# Mutating a nanobody against a polyketide cyclase

The target is a polyketide cyclase from an Acidobacteriota bacterium, or possibly one domain of it: MSVDIDAPTERVWGVMRDVERWHEWTASITSVTRVDHGPLAIGSRARVRQPKLLPAEFIVTELEENTGFTWVTLSPGVTATARHSVEPIPGGTRATLSVQFDGLAAPIVAWMTRNLNDRYLALEAAGLKKRSEALSGAS

The starting nanobody, numbered sequentially along the chain rather than by an antibody scheme, is: QVQLQESGGGLVQPGGSLRLSCAASGDTFNILVRGWYRQSPGKQRELVATISRSGSTSHVYSVKGRFTISRENAKNAWYLQMNSLKPEDTGVYYCHAIAFGRPESWGQGTQVTVSS

Folding the sequences together gives this model.
């Protein structure tokens, strides 16, 4: 899922990487609680609570400043991979959000949660856009 | 399953250097993140450094510029080069791996002691 945002890439990235504040701009997140301190980095862990989903611990597996990050949750039989990226475009930033399931149980988990995941990605994309554009106007 | 074995710990004086090695065996093709953690006396285990599948690295602020994580794909190994060691670096160092669809893997730990 992609959204075009009328804000500089560094601004959108700053909103995106500040994971403990996601609950402020998307209803898909009840809370994100980091286990570690300091800037978000590869190996960072966070406990994520979302409405109608079980709490999950995510671990950052890829991160590049001003470009994006990926984090995964591991459960018996399934890995959920959530990707978050930003890229400059004329006049703003394109953000791309996705979730992928892998493993023996992945087809069942993906099917059972498909409507929630699609809705939650849309809420995240819209919230990221709104938050980033509001901050850009205040800068 | 991925199995991990550390080596290279020891006793060193302040300002000295050590190089830790982690050898991985088993299903190593699916490793997403390779890392090093440490546990100092009286503290919780903390992340020290990581290297992703793409080769991107991250180091905790307290070791940045002194420690360098690297890997050798042909040997299924990764390393922590520790320079300018300080007494606060003393602890047990664990190698760590995250692999697709599996519980995270830990080594047994190797003691690093920085003392005069």
């Amino acid at each position: 899922m992609s959204v075009d945002i009328d804000a500089p890439t560094e601004r959108v990235w700053g909103v995106m990487r500040d994971v403990e504040r996601w609950h402020e701009w998307t209803a898909s997140i009840t809370s994100v609680t980091r286990v570690d301190h300091g800037p978000l980095a590869i190996g960072s862990r966070a406990r994520v609570r979302q409405p109608k989903l079980l709490p999950a611990e995510f671990i950052v597996t890829e991160l590049e400043e001003n470009t994006g990050f990926t984090w995964v949750t591991l459960s018996p039989g399934v890995t959920a991979t959530a990707r978050h990226s930003v890229e400059p475009i004329p006049g703003g930033t394109r953000a791309t959000l996705s979730v992928q399931f892998d493993g023996l149980a992945a087809p069942i988990v993906a099917w059972m949660t498909r409507n929630l995941n699609d809705r939650y990605l849309a809420l995240e994309a819209a919230g990221l856009k709104k938050r980033s554009e509001a901050l850009s106007g205040a800068s | 399953q991925v199995q991990l074995q550390e080596s290279g710990g020891g006793l060193v004086q302040p300002g000295g250097s050590l190089r830790l090695s982690c050898a991985a065996s088993g299903d190593t093709f699916n490793i997403l993140v390779r890392g090093w953690y440490r546990q100092s006396p009286g503290k919780q285990r903390e992340l020290v450094a990581t290297i992703s599948r793409s080769g991107s690295t991250s180091h905790v602020y307290s070791v940045k510029g002194r420690f360098t994580i690297s890997r050798e794909n042909a040997k299924n190994a990764w390393y922590l080069q520790m320079n300018s060691l300080k007494p606060e670096d003393t602890g047990v160092y664990y190698c760590h791996a995250i692999a697709f669809g599996r519980p995270e893997s830990w080594g047994q730990g190797t003691q690093v002691t920085v003392s005069s």

Every structure and effect described here comes from computer prediction, with nothing measured in the laboratory.

## The three CDR loops

The first mutant changes the nanobody's Leu32 to Met in CDR1 and Ser56 to Ala in CDR2, and is predicted to leave binding about the same. Neither it nor the starting design has a reliable placement on the target, so there are no contacts to compare. The starting design remains the running best.

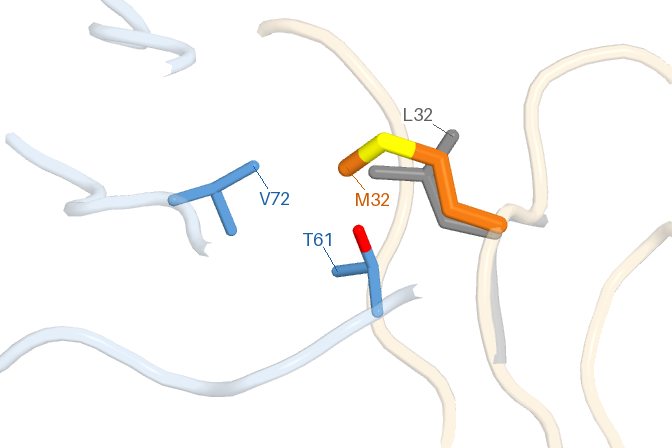
Leu32 to Met near target Thr61 and Val72, with the old side chain in gray, the new one in orange and the target's residues in blue. Only one of the repeated predictions is pictured each time, with dashes for its possible hydrogen bonds; the text counts only contacts that most of the models share.

Changing Ser54 to Thr in CDR2 makes no appreciable difference to predicted binding. The mutation adds a methyl group and keeps the hydroxyl. The nanobody's position on the target is still uncertain, and Ser54 stays.

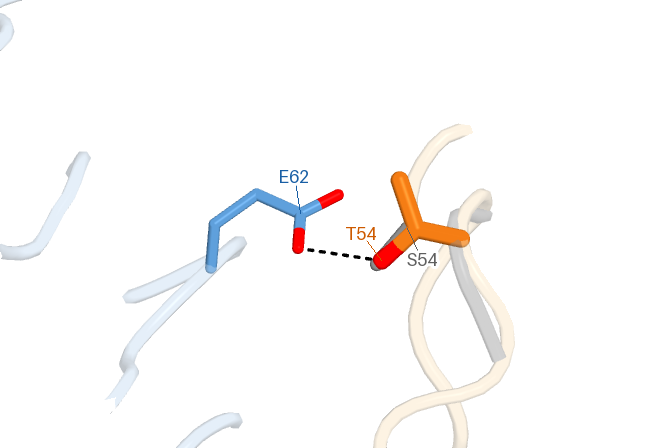
Ser54 to Thr, shown with target Glu62.

Ser52 to Lys in CDR2, together with Ile98 to Asp in CDR3, is predicted to impair binding. Both mutations put a charge where there was none, but without a dependable complex on either side of the comparison, contacts cannot explain the decline. Neither mutation is kept.

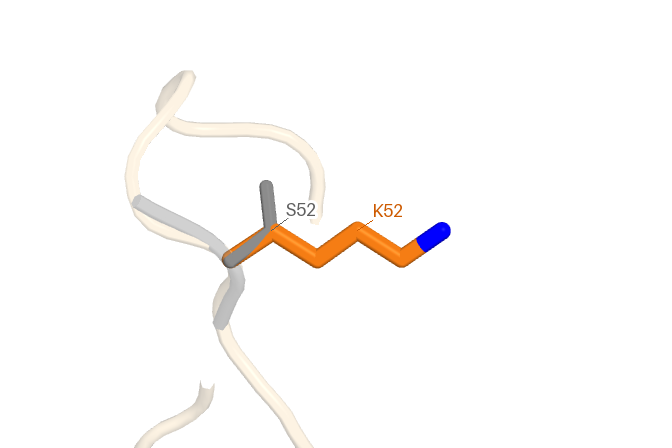
Ser52 to Lys, with the old binder overlaid on the new pose and no target residue near enough to draw.

Phe100 to Lys, in CDR3, is predicted to improve binding greatly. The nanobody now takes up a well-defined position, with Lys100 resting against Thr79 and Asp102 on the target's strands. These residues are polar, and the aspartate is negatively charged, so a flexible, positive side chain plausibly suits them better than an aromatic ring. The modelled contact is packing, however, and no salt bridge appears. This mutant becomes the running best.

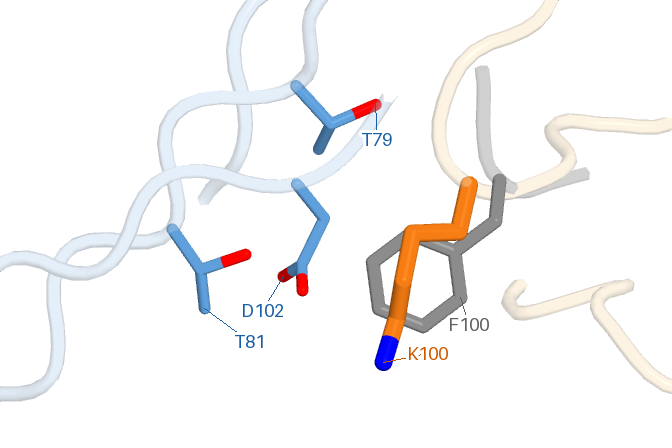
Phe100 to Lys, shown with target Thr79, Thr81 and Asp102.

## CDR2 and the neighboring loops

With Thr50 changed to Asn in CDR2, predicted binding is essentially unchanged. Asparagine does what threonine did, lying against the target's loop residue Ile42 and hydrogen bonding to its backbone. Nearby, the nanobody's Ser58 gains a hydrogen bond to that backbone, while its Leu47 loses contact with target Gly43 and its His96 loses a hydrogen bond to target Arg45. The gain and the losses may roughly cancel. The running best keeps Thr50.

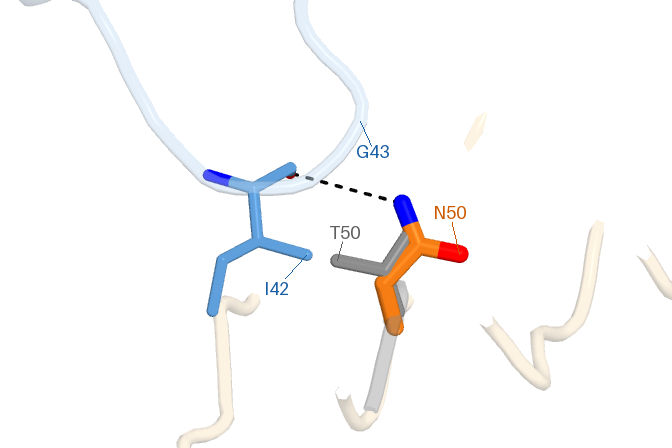
Thr50 to Asn beside target Ile42 and Gly43.

The mutation of Lys100 to Tyr is predicted to impair binding. Tyrosine still touches target Thr79 but loses Asp102, and the nanobody's Leu32 no longer sits against target Val72. Both phenylalanine and tyrosine have now fared worse than lysine here. This suggests that the site favors positive charge or flexibility, and that a hydroxyl on a ring is an inadequate substitute. Lys100 is retained.

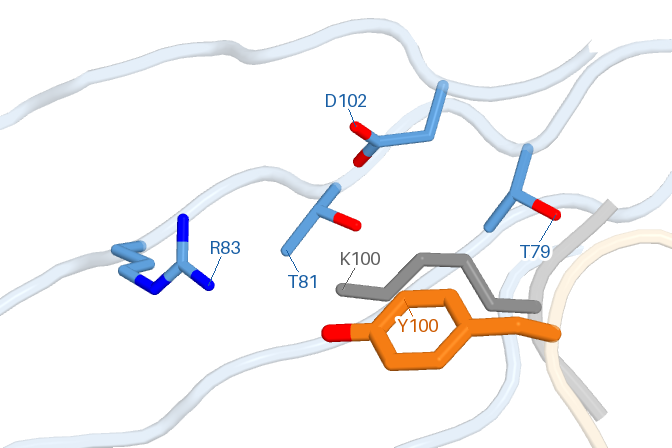
Lys100 to Tyr, shown with target Thr79, Thr81, Arg83 and Asp102.

Replacing Thr50 with Trp is predicted to impair binding severely. Threonine had a close fit and a backbone hydrogen bond at target Ile42, whereas the mutant has no trustworthy docking position at all. A likely reason is that the broad, rigid indole ring cannot fit where the two proteins approach so closely. The mutation is dropped.

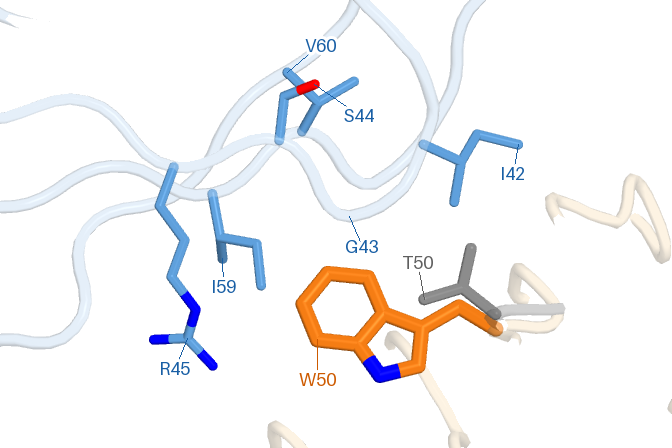
Thr50 to Trp, with target Ile42, Gly43, Arg45 and Ile59 among the surrounding residues.

The next mutant combines Val33 to Asn in CDR1 with Ser52 to Leu in CDR2, and it too is predicted to impair binding severely. In the running best, Val33 lies against target Thr61, while Ser52 touches target Ile42 and hydrogen bonds to Glu62. The mutant cannot be placed with confidence. Asparagine makes a nonpolar contact point polar, and leucine replaces a hydrogen-bonding group with hydrocarbon bulk. Either could be responsible, and both are discarded.

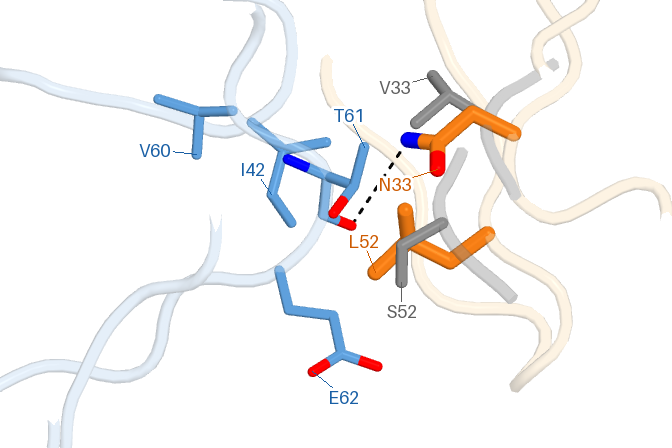
Val33 to Asn and Ser52 to Leu, shown with target Ile42, Val60, Thr61 and Glu62.

Thr50 to Met is predicted to improve binding. Methionine gives up threonine's hydrogen bond to the backbone of target Ile42, but keeps contact with that residue and extends to Gly43 and Ile59. The nanobody's Ser52 also settles against target Glu62, and Ser58 gains a hydrogen bond to the Ile42 backbone.

That Ser58 bond also appeared with Asn50, which brought no net benefit, so the wider nonpolar contact is the more likely explanation. Methionine is long but unbranched, and can probably follow a surface that tryptophan cannot. The running best now carries Met50 and Lys100.

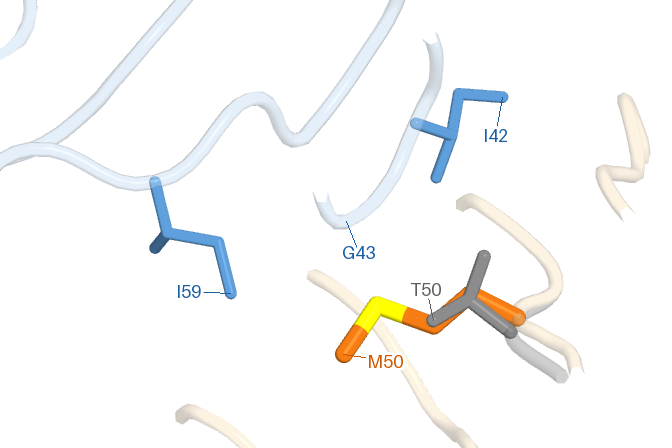
Thr50 to Met beside target Ile42, Gly43 and Ile59.

On its own, Ser52 to Ile is predicted to impair binding by a large margin. Serine lies against target Glu62 and hydrogen bonds to it. Isoleucine's side chain cannot make that bond, and the nanobody docks in a different way, with Ile52 touching target Val72 instead.

This mutant isolates position 52, which the earlier double mutants with lysine and leucine did not. All of these replacements are larger than serine and lack its hydroxyl, consistent with a need for a small hydrogen bond donor. Ser52 stays.

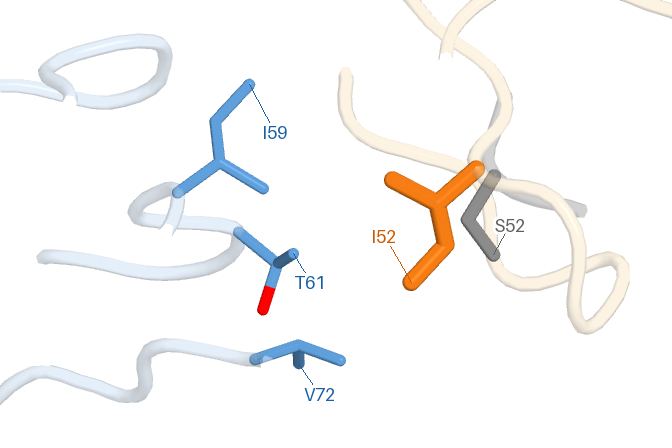
Ser52 to Ile near target Ile59, Thr61 and Val72, with the old binder overlaid on the new pose.

## CDR3 and the surface around target Arg45 and Leu74

Changing Glu104 to Met in CDR3 is predicted to impair binding sharply. Glutamate forms a salt bridge with Arg45, on a target strand, and also rests against the target's loop residue Leu74. Methionine touches both residues but has no charge to pair with the arginine, and the nanobody's Met50 loses its contact with target Ile59. Since a side chain of similar length fills the space without matching the result, the charge appears to be what matters. Glu104 is retained.

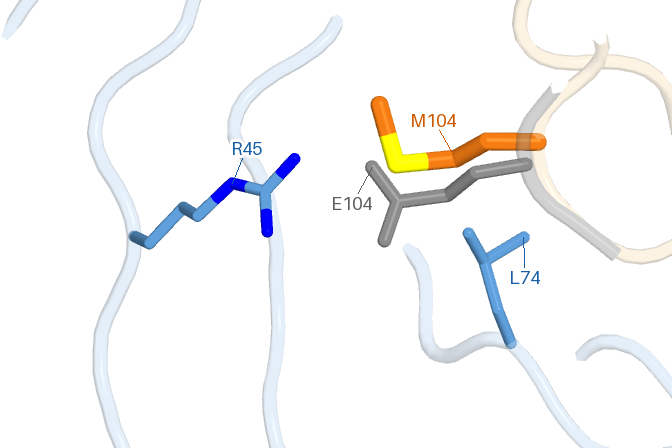
Glu104 to Met, shown with target Arg45 and Leu74.

Val33 to Gln, paired with Glu104 to Asp, is also predicted to impair binding greatly. The nanobody adopts a different orientation. Where Val33 sat against target Thr61, Gln33 only grazes Ile59, Val72 and Leu74. Asp104 keeps the salt bridge with target Arg45 but, being shorter than glutamate by a methylene group, may lack the reach for Leu74, which it no longer touches.

The salt bridge alone therefore does not guarantee a good predicted interface. The loss could come from the longer, polar residue at 33, the shorter acid at 104, or both. The running best is unchanged.

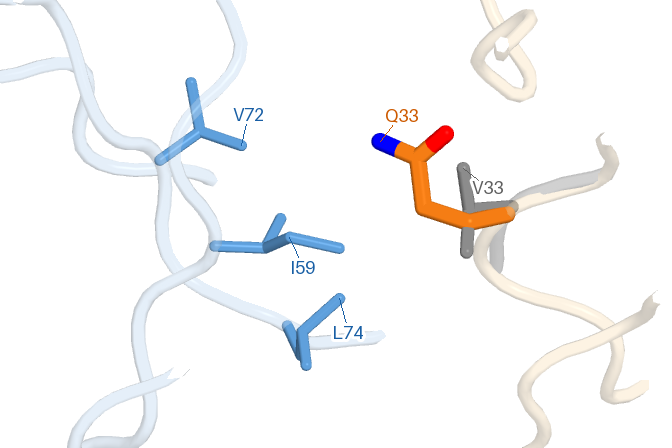
Val33 to Gln near target Ile59, Val72 and Leu74, with the old binder overlaid on the new pose.

A mutant carrying both Ile98 to Asp and Glu104 to Gln is predicted to impair binding heavily. Ile98 spans the target's nonpolar Ile59 and Leu74, whereas Asp98 keeps only Ile59 and brings a charge to this greasy patch. Gln104 has glutamate's shape without its charge. It loses the salt bridge and the Leu74 contact, and merely brushes target Arg45.

The nanobody also shifts. Its Val33 reaches target Ile59, Ser56 hydrogen bonds to target Glu62, and Gly101 forms a backbone-to-backbone hydrogen bond with target Leu74. In exchange, framework Tyr37 loses its hydrogen bond to target Arg45, Leu47 leaves target Gly43, and Met50 leaves target Ile59. The new contacts evidently do not compensate, although the two mutations cannot be judged separately. Neither is carried forward.

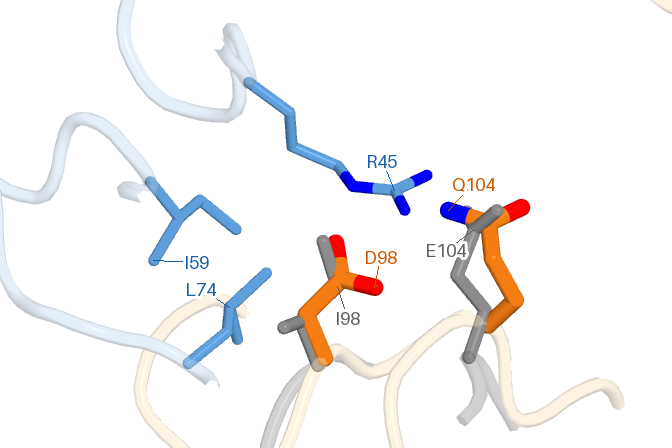
Ile98 to Asp and Glu104 to Gln near target Arg45, Ile59 and Leu74, with the old binder overlaid on the new pose.

## The CDR2 turn and its surroundings

Predicted binding holds about steady when Ser54 is changed to Arg. Serine hydrogen bonds to target Glu62 through both its backbone and its side chain. Arginine keeps the backbone bond and replaces the side-chain bond with packing, forming no salt bridge despite the opposite charges. The backbone may be the more important part of this residue. Ser54 remains in the running best.

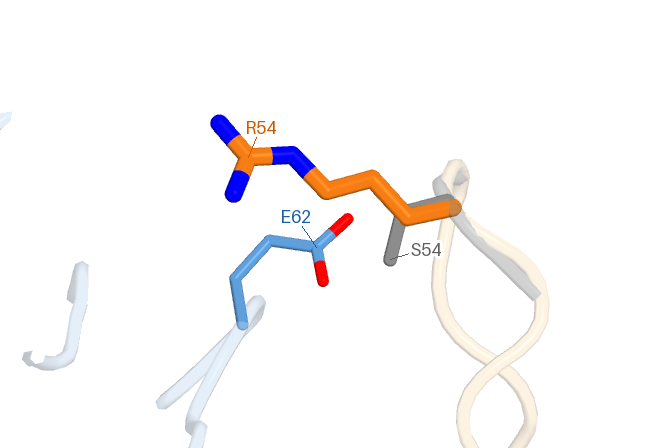
Ser54 to Arg beside target Glu62.

Ser56 to Arg in CDR2, made along with Ile98 to Leu in CDR3, is predicted to improve binding. Ser56 makes only a glancing contact with target Ile42, but the much longer Arg56 lies against Glu64, on a target strand, and forms a salt bridge with it. Leu98 stays nonpolar and keeps isoleucine's contact with target Leu74, while losing the one with Ile59.

The new salt bridge is an attractive explanation, but neither mutation is tested alone, so the credit belongs to the pair. Both join Met50 and Lys100 in the running best.

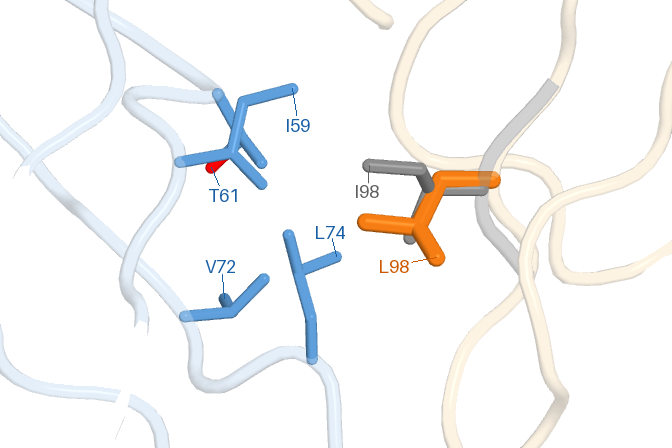
Ile98 to Leu, shown with target Ile59, Thr61, Val72 and Leu74.

Arg53 to Lys, in CDR2, is predicted to have little effect on binding. Both residues hydrogen bond to target Glu62 through their backbone, which probably explains why one long, positive side chain serves as well as the other. Arg53 is kept.

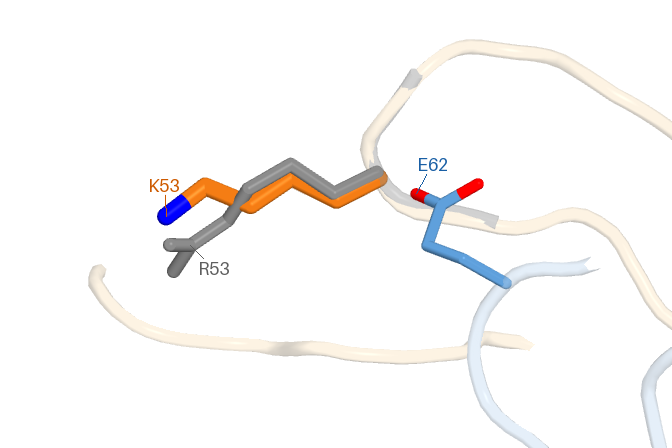
Arg53 to Lys beside target Glu62.

Ser54 to Thr, this time made on the running best with Arg56 and Leu98, again leaves predicted binding much as it was. Threonine preserves the backbone and side-chain hydrogen bonds to target Glu62 and adds some packing against it, with no clear benefit. Serine, threonine and arginine all keep the backbone bond, which fits their similar outcomes. Ser54 stays.

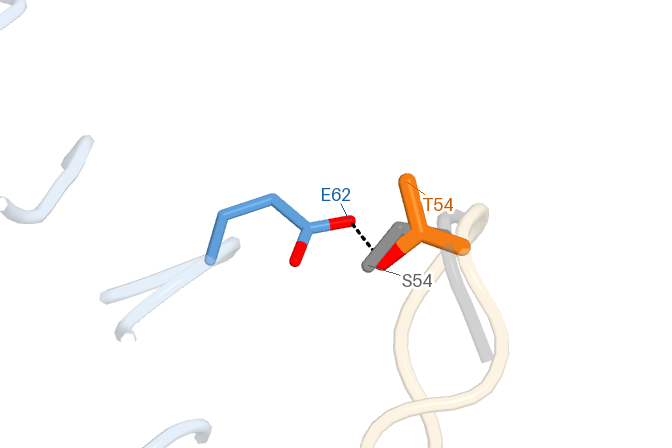
Ser54 to Thr, shown next to target Glu62.

## The whole interface

The best design overall carries Thr50 to Met, Ser56 to Arg, Ile98 to Leu and Phe100 to Lys. It has a confidently modelled interface and is predicted to bind far better than the starting nanobody.

Its sequence is: QVQLQESGGGLVQPGGSLRLSCAASGDTFNILVRGWYRQSPGKQRELVAMISRSGRTSHVYSVKGRFTISRENAKNAWYLQMNSLKPEDTGVYYCHALAKGRPESWGQGTQVTVSS

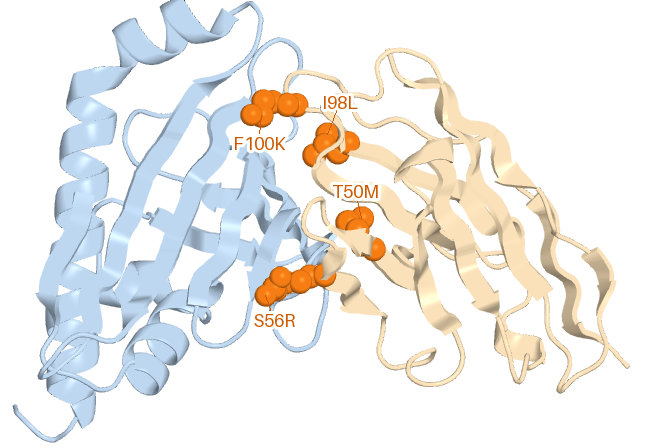
The whole final complex, with the target in pale blue, the binder in pale orange and the side chains that differ from the start as orange spheres.

The predictions favor a binder that covers the target's nonpolar residues and meets the charges around them. In CDR3, they favor lysine at position 100, beside target Asp102, with the backbone of Gly101 hydrogen bonding to target Thr79. Position 104 is best served by glutamate, which both pairs with target Arg45 and reaches Leu74. An aliphatic residue at 98 covers Leu74 as well, and framework Tyr37 adds a hydrogen bond to Arg45.

In CDR2, the predictions favor a flexible, nonpolar methionine at 50, across target Ile42, Gly43 and Ile59, flanked by Leu47 on Gly43 and Ser58 on Ile42. Target Glu62 calls for a small hydroxyl-bearing residue at 52 and the backbone of positions 53 and 54, where the side chains tried are interchangeable. Arg56 reaches target Glu64, although its predicted benefit is seen only together with Leu98. In CDR1, Leu32 and Val33 supply nonpolar cover for target Thr61, with Leu32 also touching Val72.

The changes to avoid, according to the predictions, are an aromatic ring at 100, tryptophan at 50, a bulky nonpolar residue at 52 and loss of the negative charge at 104. Polar residues at 33 and aspartate at 98 or 104 also look unfavorable, but that evidence comes only from double mutants.